Biochemist: The target is profilin from Dictyostelia: MSWQGYVDEQLIGTGLLENAAILSVADGSVWGVKPSDFIKSGEGANIVELYKSPSNAFSKGIVIGGVKYMGIKADERSLYGKKGATGVACAKTNQCIIIGYYNEKQQPGNAALCVEKLADYLIDNGY

The starting nanobody is: DVQLVESGGGLVQPGGSLRLSCAASESISGFTTMAWYRQGPGEQRELVAVIIFGGYTVYADSVKGRFTISRDNAKNMVYLLMSNLRPEDTAVYYCNRGRKEPWGQGTQVTVSS

How does it sit?

Structural biologist: The structures and changes in binding are all computed, not measured. Numbering is sequential along each chain, rather than by an antibody scheme.

The nanobody lies across two profilin helices and nearby loops. In CDR1, T32 hydrogen-bonds to target Q10, and T33 to the backbone of E9. In CDR2, V50, I52 and V58 cover a patch formed by target T14, L16, N110 and L113, while F53 meets Q10 and Y121, and Y56 hydrogen-bonds to K117. In CDR3, R97 and K100 form salt bridges with target E9, and R99 rests against G13. Framework residues L47 and D61 reach target G15 and Q107, respectively.

Biochemist: What does G98A do in CDR3?

Structural biologist: It is predicted to bind much better. The glycine only grazes target D8 and G13, whereas alanine nestles against E9 and G13. Its methyl probably fills a small gap and may steady the loop. This variant becomes the incumbent, the best design so far.

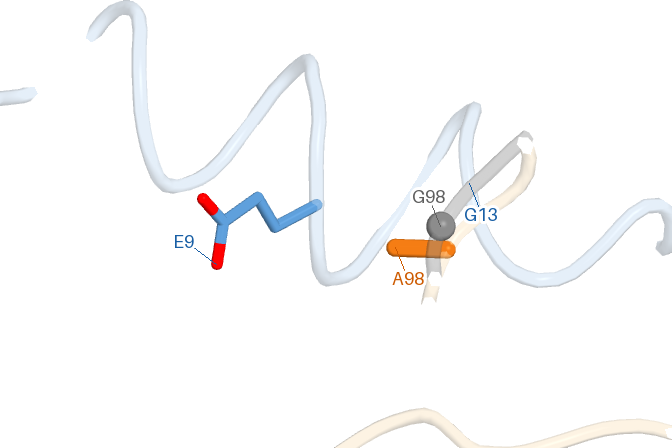
G98A beside target E9 and G13, with the old side chain gray, the new one orange and target residues blue. Throughout, dashed lines are the polar contacts of just the one model drawn; some don't hold up in repeat predictions, and the text doesn't count them.

Biochemist: And F53E in CDR2?

Structural biologist: The modelled interface deteriorates sharply. The phenylalanine lies against target Q10 and Y121, but the glutamate variant cannot be placed reliably. A charge is probably a poor substitute for that nonpolar surface, so F53 stays.

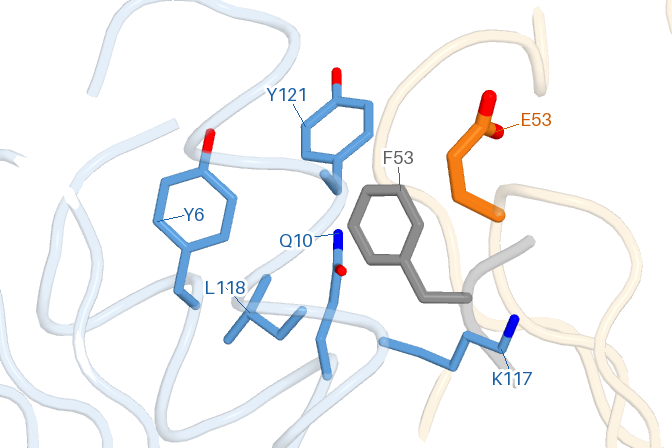
F53E with target Y6, Q10, K117, L118 and Y121.

Biochemist: What about Y56S, in the same loop?

Structural biologist: Predicted binding is essentially unchanged. Tyrosine leans on target K117 and hydrogen-bonds to it, while serine hardly reaches it. Those contacts appear dispensable, but with nothing gained, the incumbent stands.

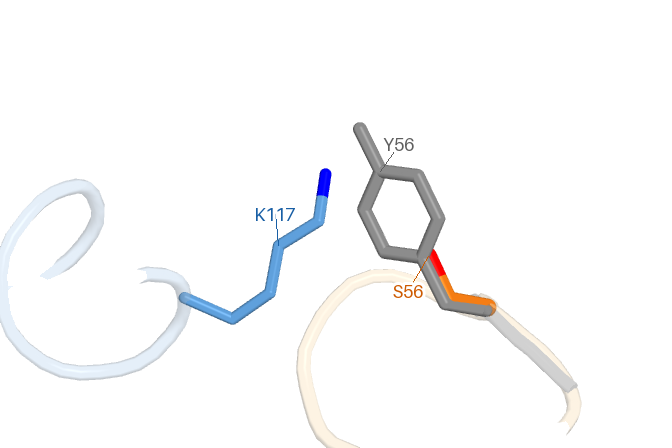
Y56S near target K117.

Biochemist: How do V50H, F53V and A98R fare together?

Structural biologist: They are predicted to be very harmful, and the pose becomes uncertain. In the incumbent, V50 touches target T14 and L16, F53 touches Q10 and Y121, and A98 touches E9 and G13. Histidine and arginine may crowd their sites, and valine may underfill its own, but no single swap can be blamed. None is kept.

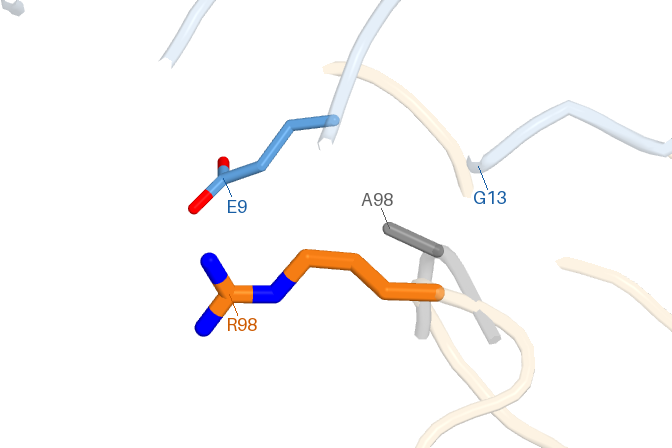
A98R near target E9 and G13, with the variant laid onto the earlier design's pose.

Biochemist: What happens with Y56E?

Structural biologist: It is predicted to be harmless, with no clear gain. Glutamate replaces tyrosine's hydrogen bond to target K117 with a salt bridge, and also contacts L113. The charge attraction may be offset by the cost of shedding water. Y56 remains.

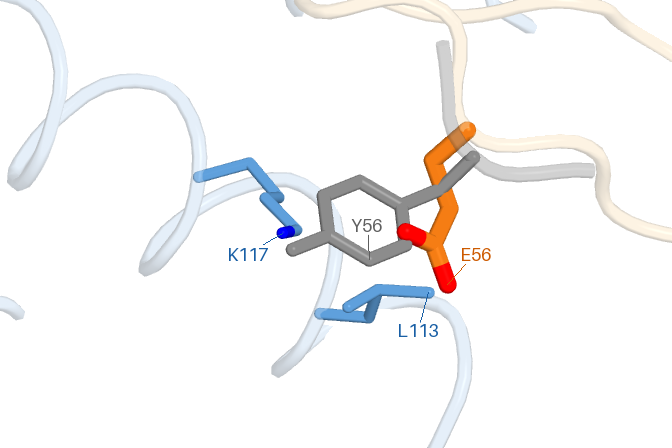
Y56E with target L113 and K117.

Biochemist: And K100R in CDR3?

Structural biologist: Predicted binding stays about level. Lysine lies against target E9 and forms a salt bridge with it, and arginine preserves the bridge. Either positive side chain seems to serve, so the incumbent keeps its lysine.

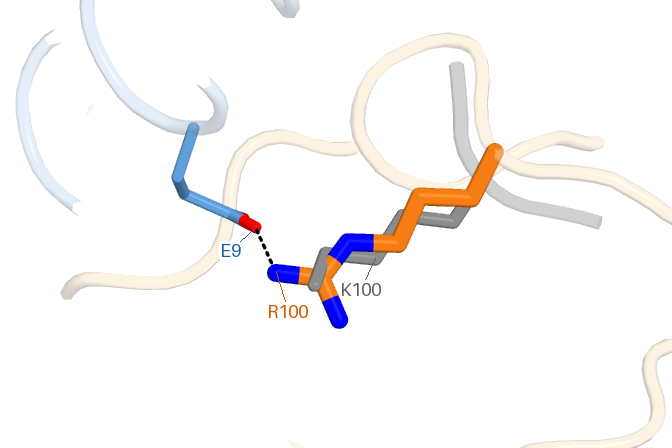
K100R beside target E9.

Biochemist: How about I52T in CDR2?

Structural biologist: It is predicted to diminish binding greatly. Isoleucine sits against target T14 and L113, whereas threonine yields no dependable pose. It is also branched, but smaller and polar, which probably suits this greasy patch poorly. I52 stays.

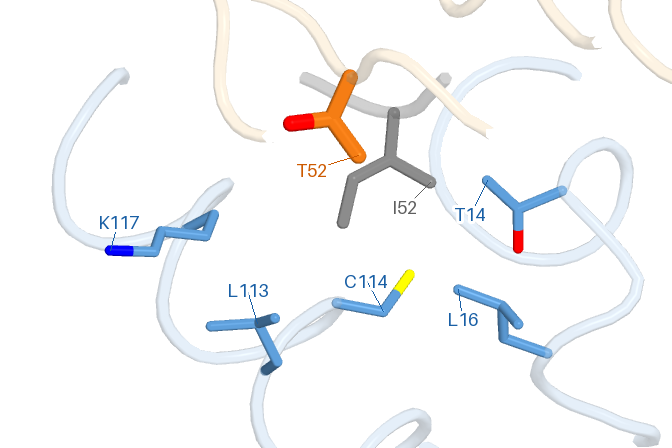
I52T among target T14, L16, L113, C114 and K117.

Biochemist: What if V50H, I52F and A98L come together?

Structural biologist: That variant is predicted to bind far worse and is dropped. Its placement is unresolved. Larger side chains replace V50 and I52, which cover target T14, L16 and L113, and A98, next to E9 and G13. Crowding is plausible, though the swaps cannot be judged separately.

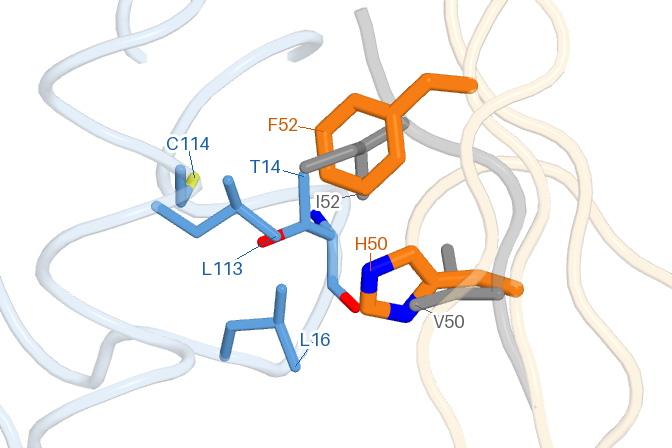
I52F and V50H near target T14, L16, L113 and C114, with the variant laid onto the earlier design's pose.

Biochemist: And A98I alone?

Structural biologist: Predicted binding is severely reduced, with no trustworthy pose. Alanine fits close against target E9 and G13, apparently with room for a methyl but not a branched chain. That would also fit the combinations containing arginine or leucine here. A98 is retained.

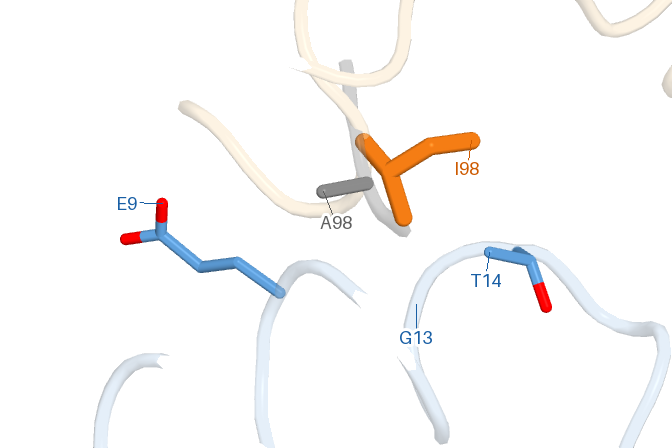
A98I with target E9, G13 and T14.

Biochemist: What does Y56L do?

Structural biologist: It is predicted to be strongly harmful, leaving the pose in doubt. Leucine cannot make tyrosine's hydrogen bond to target K117, but serine gives that up harmlessly, so the contacts do not explain the result. The incumbent holds.

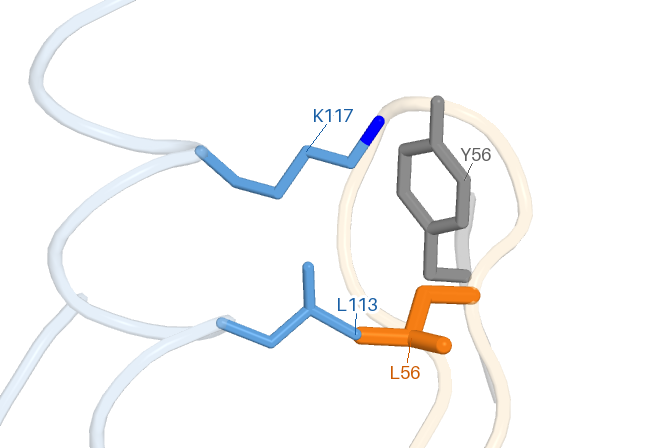
Y56L near target L113 and K117.

Biochemist: And I52D?

Structural biologist: The modelled interface deteriorates badly, and no convincing pose emerges. Aspartate would put a charge where isoleucine meets target T14 and L113. Together with the threonine result, this suggests a need for nonpolar bulk. I52 stays again.

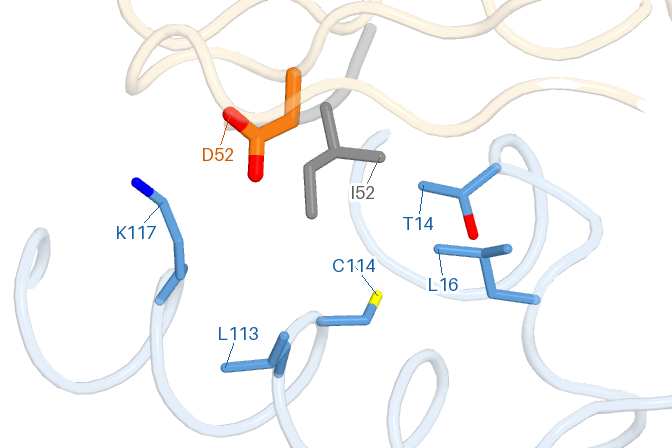
I52D among target T14, L16, L113, C114 and K117.

Biochemist: How does T32R fare in CDR1?

Structural biologist: It is predicted to bind worse. Arginine still touches target Q10 but loses threonine's hydrogen bond to it. A short polar side chain probably fits better, and the swap is not kept.

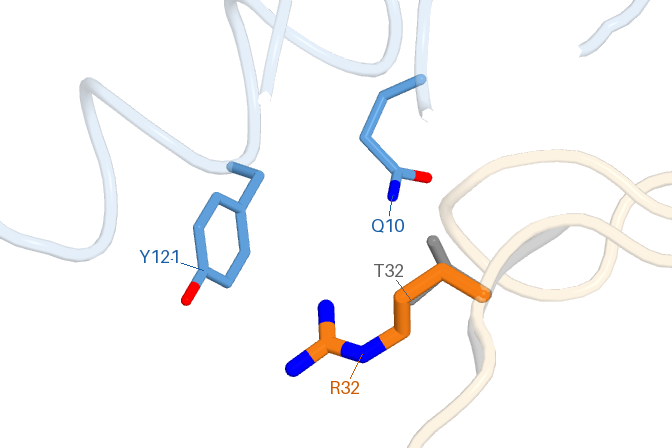
T32R with target Q10 and Y121.

Biochemist: What about R99I in CDR3?

Structural biologist: Predicted binding is greatly reduced. Both residues contact target G13, but only arginine hydrogen-bonds to the backbone of I12. Losing that polar anchor likely outweighs a new contact between binder F53 and target Y6. R99 remains.

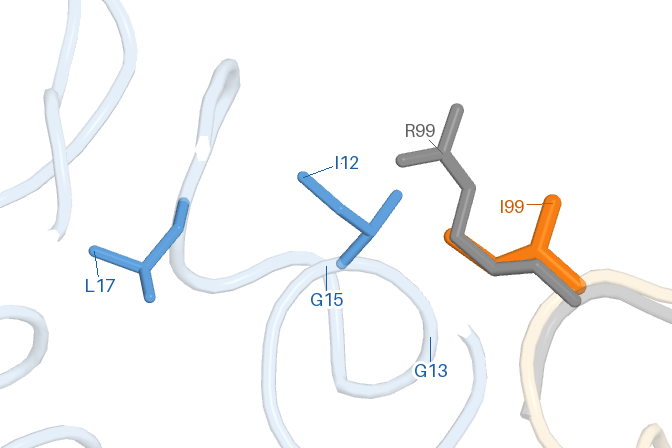
R99I near target I12, G13, G15 and L17.

Biochemist: And T32S, T33P and Y56F together?

Structural biologist: They are predicted to boost binding. Residue 32 moves its hydrogen bond from target Q10 to E9. Proline gives up threonine's bond to the E9 backbone but lies snugly along E9, G13 and T14. F56 still leans on K117, without a hydrogen bond.

Elsewhere, binder F31 now meets target M1 and Y6, and its backbone hydrogen-bonds to Q10, while I52 loses contact with L113 and A98 with G13. CDR1 may be better seated, but no swap can take sole credit. All three enter the new incumbent.

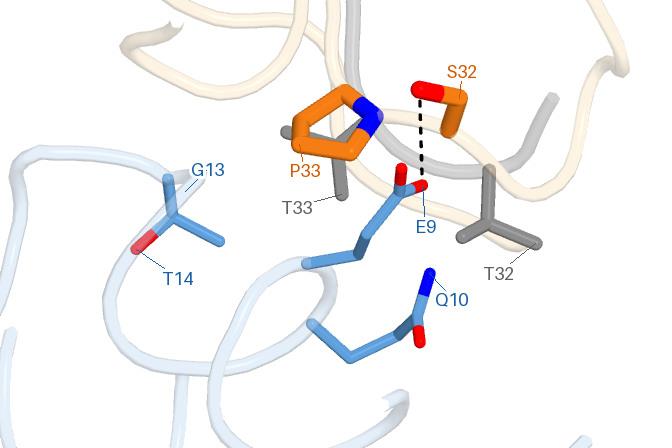
T33P and T32S with target E9, Q10, G13 and T14.

Biochemist: What comes of S32R, P33E and R97M?

Structural biologist: This variant is predicted to bind much worse, and its pose is unreliable. It removes S32's hydrogen bond and R97's salt bridge to target E9, and puts a negative charge where P33 touches that glutamate. Any of these could matter, and none is carried forward.

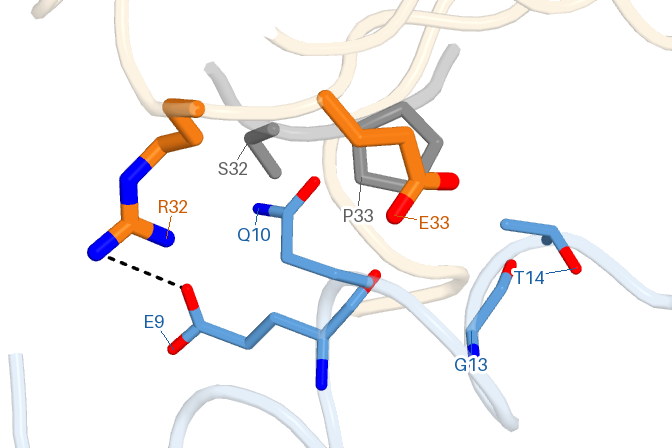
P33E and S32R near target E9, Q10, G13 and T14.

Biochemist: How about F53I?

Structural biologist: It is predicted to be roughly neutral. Isoleucine meets the same target residues that phenylalanine now does: Q10, K117, L118 and Y121. Binder F31 loses its new contacts, while S32 gains hydrogen bonds to target Q10 and L47 reaches L16. Given the glutamate result, nonpolar bulk seems to matter more than a ring. F53 stays.

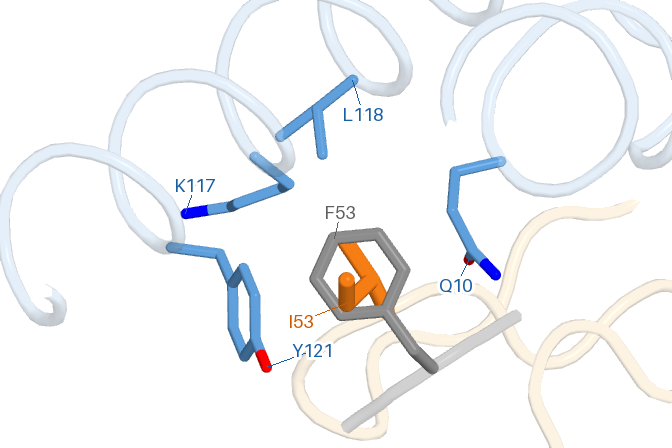
F53I with target Q10, K117, L118 and Y121.

Biochemist: And V58F in CDR2?

Structural biologist: The modelled interface improves. Phenylalanine keeps valine's contacts with target L16 and N110 and extends to L113, probably covering more of the nonpolar patch. Binder L47 also reaches L16, and the Y59 backbone gains hydrogen bonds to target Q107 and N110. This becomes the incumbent.

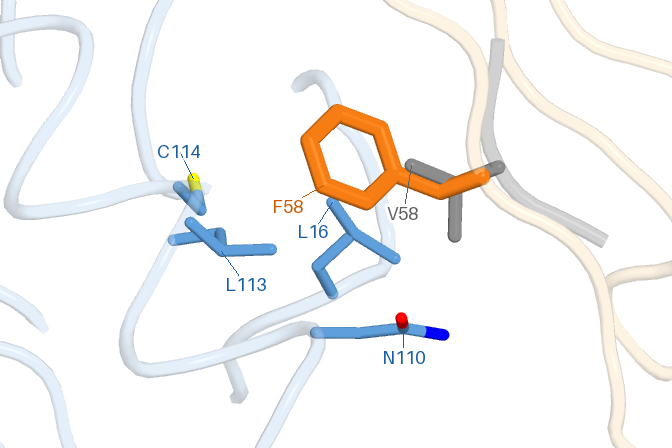
V58F with target L16, N110, L113 and C114.

Biochemist: Which design comes out best overall?

Structural biologist: The one carrying T32S, T33P, Y56F, V58F and G98A. It has a confidently modelled interface and is predicted to bind far better than the start: DVQLVESGGGLVQPGGSLRLSCAASESISGFSPMAWYRQGPGEQRELVAVIIFGGFTFYADSVKGRFTISRDNAKNMVYLLMSNLRPEDTAVYYCNRARKEPWGQGTQVTVSS

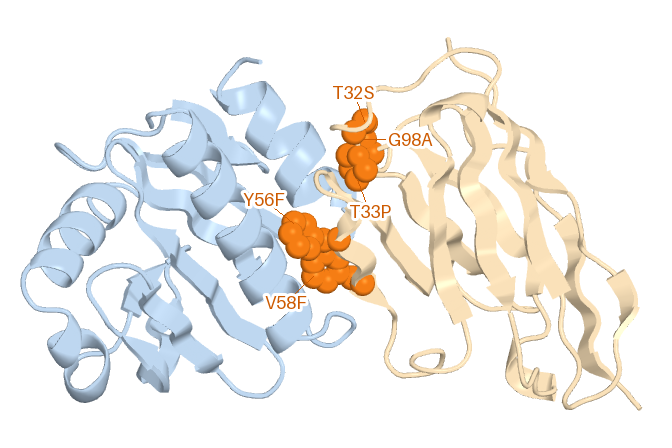
The final complex, with profilin pale blue, the nanobody pale orange and side chains that differ from the start as orange spheres.

Biochemist: So what does this profilin want from a binder?

Structural biologist: The predictions favor a close fit against the helix bearing target E9, G13 and T14, with alanine at binder position 98. Serine at 32 and proline at 33 also suit it, though their benefit appears only jointly with Y56F. Polar contacts surround that fit: binder R97 and a lysine or arginine at 100 pair with target E9, while R99 ends up bonding to the backbone of target G13 and L17 and pairing with E18.

Across target T14, L16, L113, L118 and Y121, the predictions favor nonpolar cover from binder V50, I52, phenylalanine or isoleucine at 53, and phenylalanine at 58. Position 56, beside target K117, accepts varied side chains, though not leucine. The predictions argue against bulk at 98, small polar residues at 52, negative charge at 52 or 53, arginine at 32 and isoleucine at 99.